The binder covers a patch of β-strands and loops on a PEP-CTERM protein-sorting domain-containing protein from Roseateles. This surface is rich in serine and aspartate, with a few aromatic and aliphatic side chains among them.

Target sequence: MMFRKTTLALALGLASLAAQAASFNFNGQLDAGPLLGQSFSGQYSYADAALGGVGSESLSLTSFSLSFLGHNYGLADASLAPTADFQDGVFLGLSYQYASPTAQLNMTSGSFDASDAYLKYQPTSGIESSGAYAISAVPEPSSWALSLAGLLALGMLVRRRQA

Starting nanobody (VHH): EVQLVESGGGLVQAGGSLRLSCAASGFTFSDYAMGWYRQAPGKQRVVVASISDVGRIKYPDSVKGRFTISRDNAKNTVYLQMNSLKPEDTAVYYCAKIGKINGLMEYHWGQGTQVTVSS

Structure prediction before any mutation:
């Protein structure tokens, strides 16, 4: 009984350590307004196990960074807790809000998927600009190491053939 | 209180057109995305058009090129122009307010308007 309880707790602990946060990069360009053509990029993560897959869900971000117009925005800069938003398990985009005396910046989820999710930048005095963004998952380190090792091996093989 | 009132539904022959309107009140209309959804008998409610507060528009492939969503923030109204209607477009059409409230994505629905497309 004691051994089985200890084994279960250790297995649950190991499973928790193996269940890492889902991590993503994003990048985009403004395609409307006076700042048309300006780029933005960043990353976010959330606890993957928190996603239930049914109904409306907004998962708190465990990390967030946004680089835009030479400024860096993080979790601590948000006016409200930022989230990754879902409907029935389908990712809709990010919710992030920042306000200063000179501007507001919002990232807003899409309607039924992330393809119309966007960033909006509104100067206090001026015209808003906005743009959509694309998301890519952060590959597992072992996947990158295997890919790199394969490319290095192919490179060394090619060099040997030329010698 | 949020109120969404759809109008413009009716009976139309295949190949015909209808324009739906949704009058909105009880919220700052220009701050929210709006959408049109439809529900056929015995089916789930599905999206057919959306328009964000910044004017970004999305359609599913089933209606792309035939349906056009637009909004008039001065009139607090969202529209759906439906062209080249097919019998499979027969459904109750709902206007939706789409937004994040208290950290959750929420959808508020109107009463719906019936669209019937005869062959």
């Amino acid at each position: 009984m004691m051994f089985r309880k200890t084994t279960l707790a250790l297995a649950l602990g190991l499973a928790s350590l193996a269940a890492q946060a889902a991590s993503f990069n994003f990048n985009g360009q403004l395609d409307a307004g006076p700042l048309l053509g300006q780029s933005f990029s960043g990353q976010y993560s959330y606890a993957d196990a928190a996603l239930g897959g049914v109904g409306s869900e907004s998962l708190s971000l465990t990390s967030f960074s946004l680089s835009f117009l030479g400024h860096n925005y993080g979790l601590a800069d948000a006016s409200l807790a930022p989230t990754a938003d879902f409907q029935d398990g389908v990712f809709l985009g990010l919710s992030y809000q920042y306000a200063s005396p000179t501007a507001q910046l919002n990232m807003t989820s899409g309607s039924f998927d992330a393809s119309d999710a966007y960033l909006k930048y509104q100067p206090t005095s001026g015209i808003e600009s906005s743009g959509a963004y694309a998301i890519s998952a952060v590959p597992e380190p072992s996947s990158w190491a295997l890919s790199l090792a394969g490319l290095l091996a192919l490179g060394m093989l090619v060099r040997r053939r030329q010698a | 209180e949020v109120q969404l009132v759809e109008s413009g539904g009716g009976l139309v022959q295949a190949g015909g057109s209808l324009r739906l309107s949704c009058a909105a009140s009880g919220f700052t209309f220009s701050d929210y995305a709006m959408g049109w959804y439809r529900q056929a008998p015995g089916k789930q409610r599905v999206v057919v058009a959306s328009i964000s507060d910044v004017g970004r528009i999305k359609y599913p492939d089933s209606v792309k090129g035939r349906f056009t969503i637009s909004r008039d923030n001065a009139k607090n109204t969202v529209y759906l122009q439906m062209n080249s209607l097919k019998p499979e477009d027969t459904a109750v059409y709902y206007c939706a307010k789409i937004g994040k409230i208290n950290g959750l994505m929420e959808y508020h629905w109107g009463q719906g308007t019936q669209v019937t497309v005869s062959s």

All structures and effects on binding described here come from structure prediction, not from laboratory measurement. Residues are numbered sequentially along each chain, without an antibody numbering scheme.

In the starting design, which is the first lead, CDR2 lies against target residues between S111 and K120, while framework residues V47 and P60 rest on target F112. CDR3 reaches the strands carrying target S56, D85 and S95.

## Candidate 1: K100Y

When K100Y is introduced into CDR3 of the current lead, predicted binding is weakened. The lysine forms a salt bridge with target D85 and hydrogen bonds with target T83 and S95. The variant cannot be placed reliably, but loss of the positive charge is a plausible cause. K100 stays.

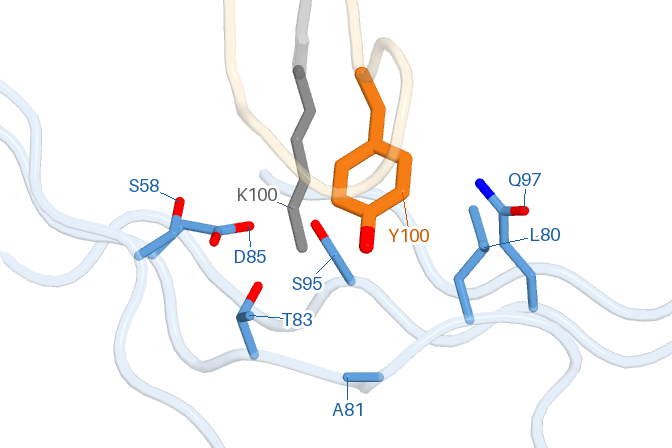
K100Y is shown with the old side chain in gray, the new one in orange, and target residues including T83, D85 and S95 in blue. In every panel, a dashed line is a polar contact in that particular model; the discussion ignores those that don't recur across predictions.

## Candidate 2: R56E

Binding by the R56E variant is predicted to trail far behind that of the current lead. In CDR2, R56 pairs with target D31 and lies against target Y118 and G131. No dependable pose emerges for glutamate, which would presumably repel the aspartate. The substitution is dropped.

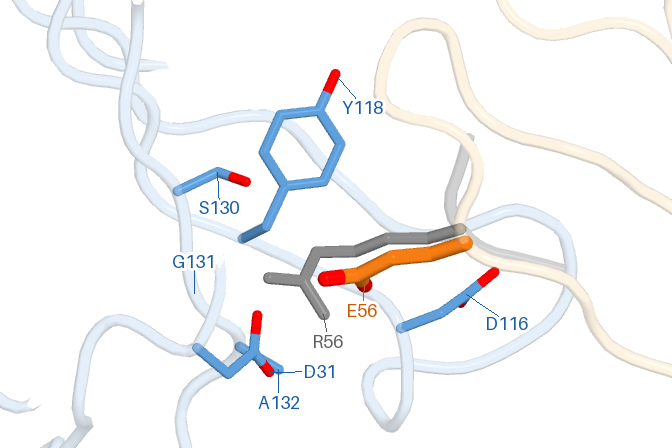
R56E is shown with target D31, Y118 and G131.

## Candidate 3: S52G

Following S52G, computed affinity decreases relative to the current lead, so serine is retained. This CDR2 residue rests on target Y118. Glycine may give up that contact and loosen the loop, although the variant's placement is too uncertain to tell.

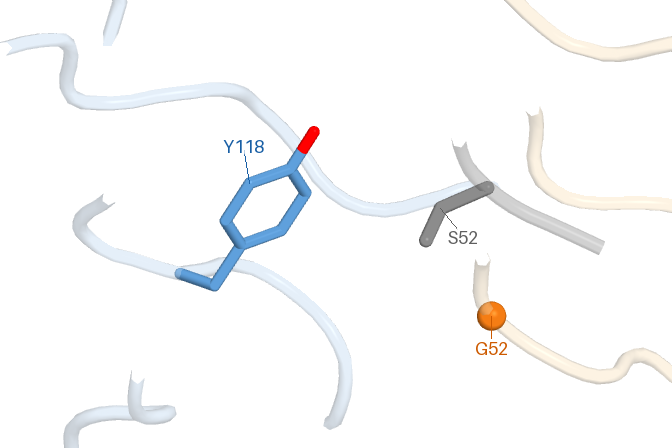
S52G is shown with target Y118.

## Candidate 4: R56H

There is reason to expect that R56H makes binding much weaker than in the current lead. The modelled complex is unreliable, but histidine, being shorter and mostly uncharged, probably cannot reproduce arginine's salt bridge to target D31. R56 remains.

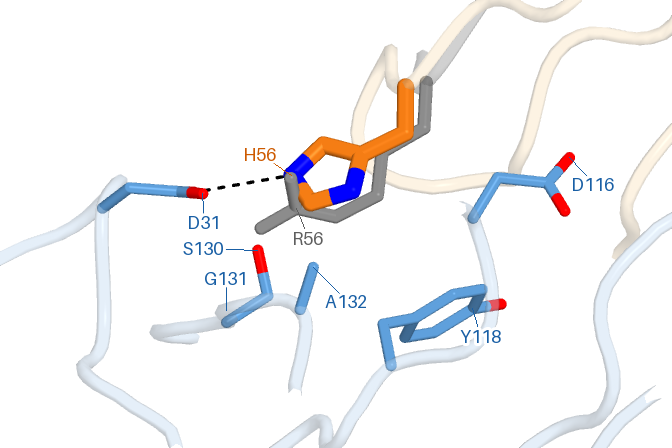
R56H is shown with target D31, D116 and Y118.

## Candidate 5: S52R

When S52R is introduced into the current lead, modelled binding is weakened, and the substitution is discarded. Serine's contact with target Y118 gives way to an ill-defined arrangement. Since both removing and enlarging the side chain are unfavorable, a small one may fit best in this background.

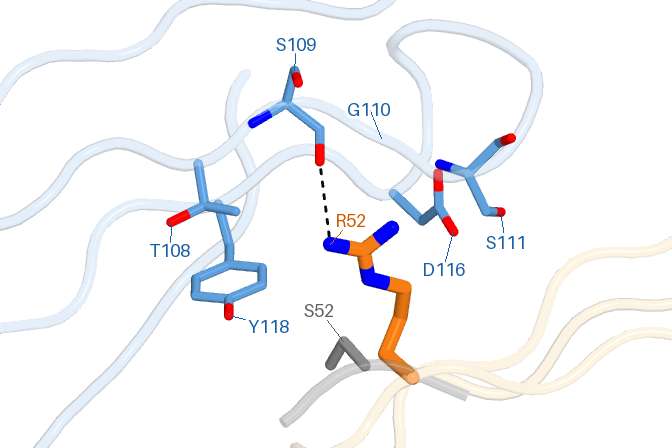
S52R is shown with target T108, S111 and Y118.

## Candidate 6: A33F

Binding by the A33F variant is predicted to surpass that of the current lead by a wide margin. Alanine at this CDR1 position has no stable target contact, whereas phenylalanine lies against target T108, G110, S111 and Y118. The ring probably fills vacant space and buries more surface.

Elsewhere in the binder, R56 gains contact with target D116, and K58 with target S115. Binder K100 trades its bonds to target T83, D85 and S95 for a hydrogen bond to the backbone of target S109. A33F is carried forward.

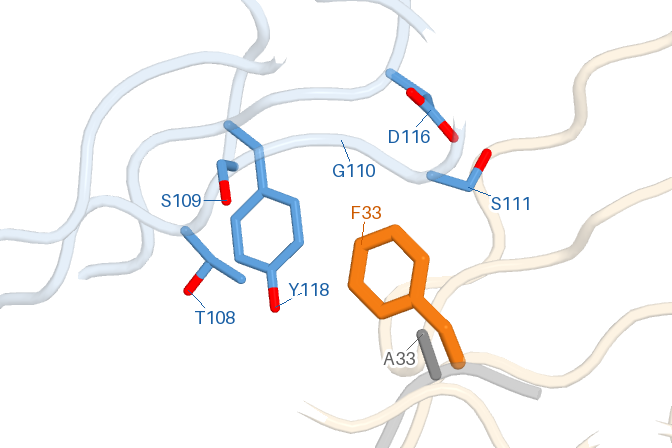
A33F is shown with target T108, G110, S111 and Y118.

## Candidate 7: M105F

Following M105F, predicted affinity falls sharply relative to the current lead. In CDR3, M105 touches target S56 and L92 and forms a backbone hydrogen bond with the former. Phenylalanine keeps only the L92 contact, and binder K100 returns from target S109 and G110 to its original partners. A rigid ring may disturb a loop that accommodates flexible methionine. M105 is kept.

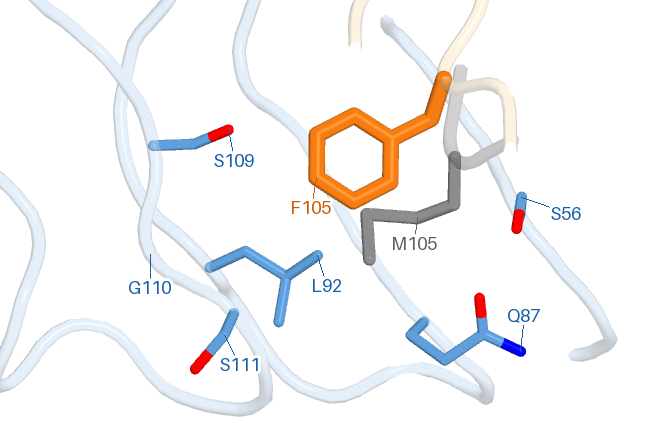
M105F is shown with target S56 and L92.

## Candidate 8: F33V

F33V is expected to make binding much weaker than in the current lead. Valine only grazes target T108, S111 and Y118 and loses target G110. The binder shifts, gaining contacts through S52, V54 and P60 but losing those that R56, K58 and K100 acquired with A33F. Hydrophobicity without the ring's reach seems insufficient, and F33 stays.

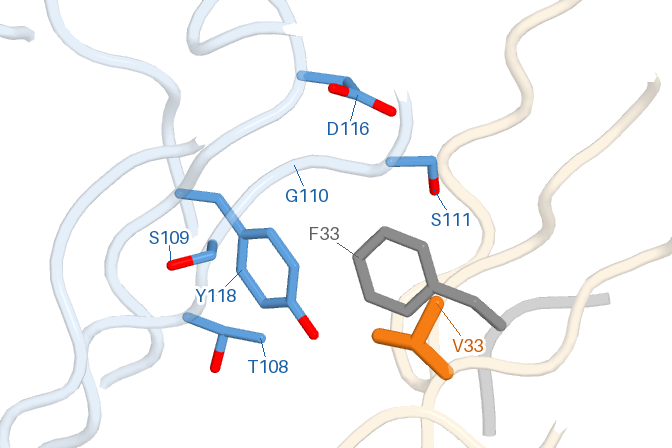
F33V is shown with target T108, S111 and Y118.

## Candidate 9: K100Y

When K100Y is introduced into the current lead, now carrying F33, predicted binding is greatly weakened. Here the lysine hydrogen-bonds to target S109 and to the backbone of target S109 and G110. Tyrosine again yields no trustworthy pose and is rejected. Both polar environments appear to suit a flexible, charged hydrogen-bond donor.

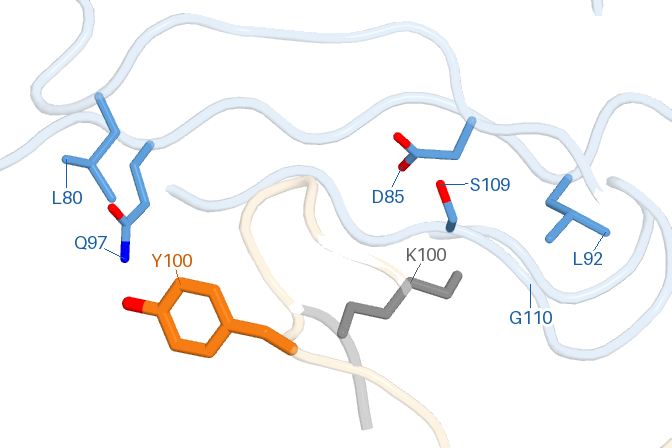
K100Y is shown with target D85, S109 and G110.

## Candidate 10: K58M

Computed binding by the K58M variant resembles that of the current lead, which stays unchanged. In CDR2, K58 contacts target F112, S115 and D116, with a salt bridge to target D113 and a hydrogen bond to target S115. Methionine preserves the packing without either polar bond, while binder M105 gains contact with target S111. The lysine's charge may therefore bring little net benefit.

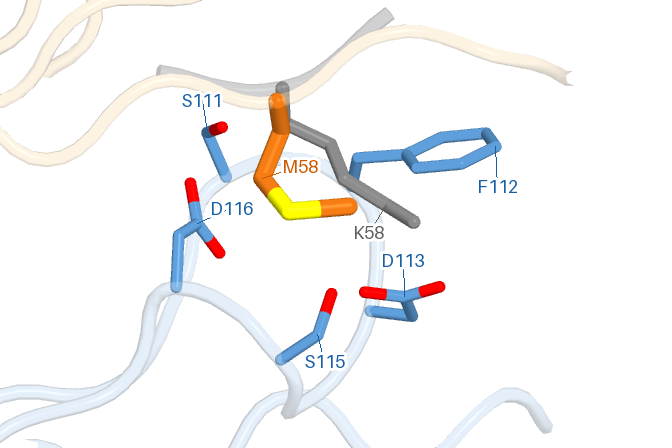
K58M is shown with target F112, D113, S115 and D116.

## Candidate 11: L104K

Following L104K, modelled affinity drops steeply against the current lead. This CDR3 leucine lies across target S56, E57 and S58, whereas lysine merely brushes target S56. Binder N102 loses its backbone hydrogen bond with target S58, and binder K100 exchanges its bonds to the target backbone for ones to target D85 and S95. Leucine, which is retained, probably holds CDR3 against the strand.

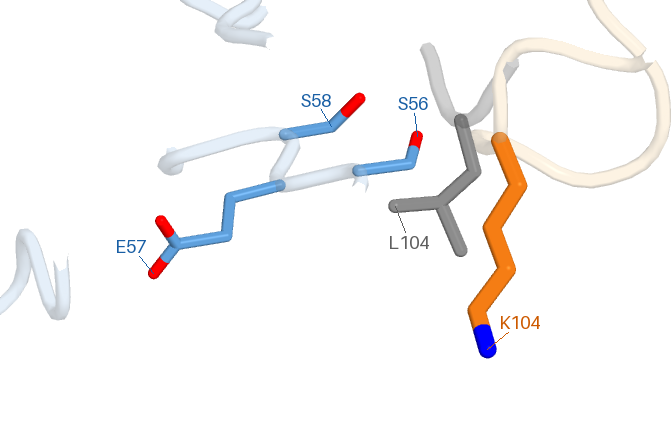
L104K is shown with target S56, E57 and S58.

## Candidate 12: N102R

There is reason to expect that N102R makes binding stronger than in the current lead. Both residues at this CDR3 position make the same backbone hydrogen bond with target S58, so the contacts do not explain the gain. N102R joins A33F in the lead.

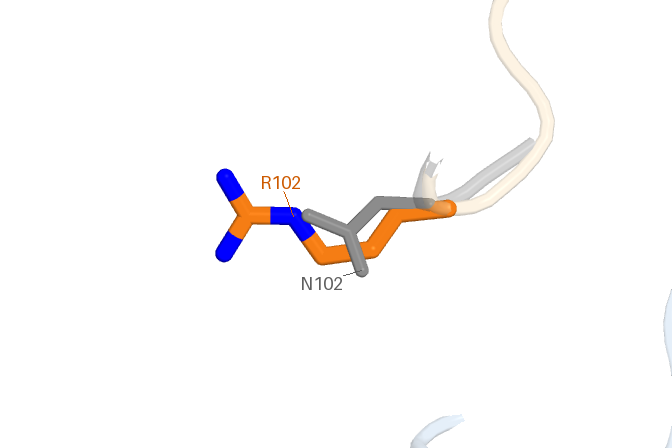
N102R is shown with no target residue near enough to be drawn.

## Candidate 13: V54F

When V54F is introduced into the current lead, predicted binding is severely weakened. The CDR2 valine sits against target Y118 and S130. The variant has no well-defined binding geometry, possibly because the ring is too large for this site. V54 is retained.

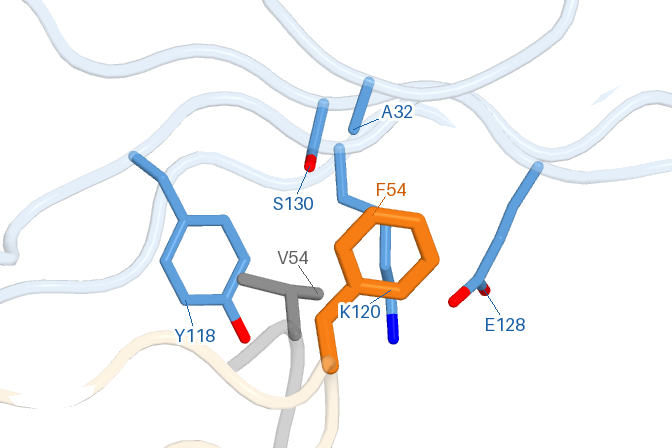
V54F is shown with target Y118, K120 and S130.

## Candidate 14: K58I

Binding by the K58I variant is predicted to be about level with that of the current lead, and the substitution is not adopted. Like methionine, isoleucine keeps the packing against target F112, S115 and D116 but forfeits lysine's polar bonds. Binder M105 again reaches target S111, so nonpolar contact may offset the loss.

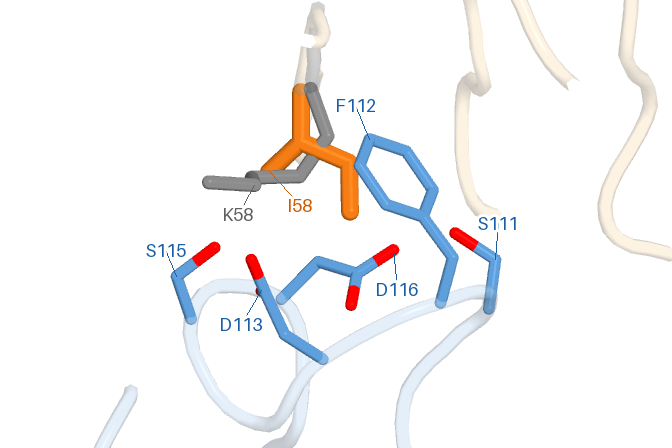
K58I is shown with target F112, D113, S115 and D116.

## Candidate 15: K58N

Following K58N, computed affinity increases greatly over the current lead. Asparagine still touches target F112 and D116 and hydrogen-bonds to target S115, while a hydrogen bond replaces the salt bridge to target D113. Binder S50 also gains a hydrogen bond to target D116. Because the nonpolar replacements only match lysine, the benefit plausibly comes from a short amide that permits a better hydrogen-bond network. K58N is carried forward.

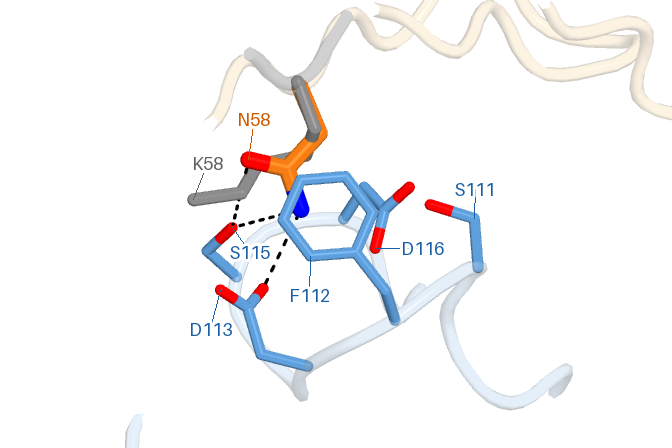
K58N is shown with target F112, D113, S115 and D116.

## The resulting design and the target's preferences

The best design overall combines A33F, K58N and N102R. Its interface is modelled with confidence, and it is predicted to bind far better than the starting nanobody.

Final sequence: EVQLVESGGGLVQAGGSLRLSCAASGFTFSDYFMGWYRQAPGKQRVVVASISDVGRINYPDSVKGRFTISRDNAKNTVYLQMNSLKPEDTAVYYCAKIGKIRGLMEYHWGQGTQVTVSS

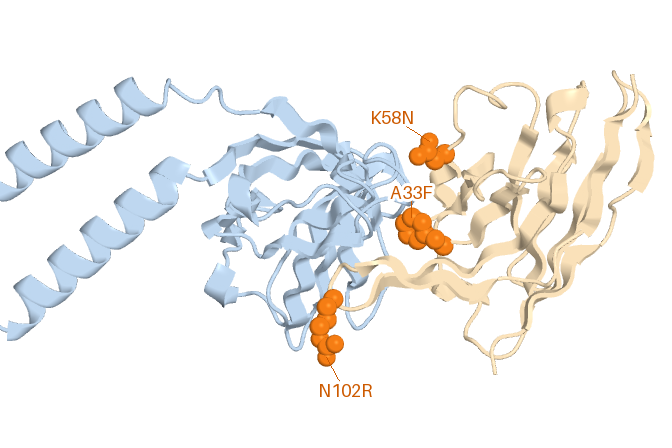
The final complex is shown with the target in pale blue, the binder in pale orange, and the side chains changed by A33F, K58N and N102R as orange spheres.

The predictions favor a large aromatic side chain at binder position 33, covering target T108, G110, S111 and Y118, and a short amide at position 58, bonding to target D113 and S115. In CDR2 they also favor arginine at 56 opposite target D31, compact valine at 54 and, at least in the starting background, serine at 52. Binder V47, S50, D53 and P60 make further contacts, but alternatives there are untested.

In CDR3, the predictions favor lysine at 100 for hydrogen bonding, leucine at 104 and methionine at 105 for packing against the strands, and arginine at 102 for reasons that remain unclear. They argue against aromatic bulk at binder positions 54, 100 and 105, a small side chain at 33, and loss of the positive charge at 56. Despite the target's acidic residues, added positive charge is no general remedy, since it weakens predicted binding at both 52 and 104.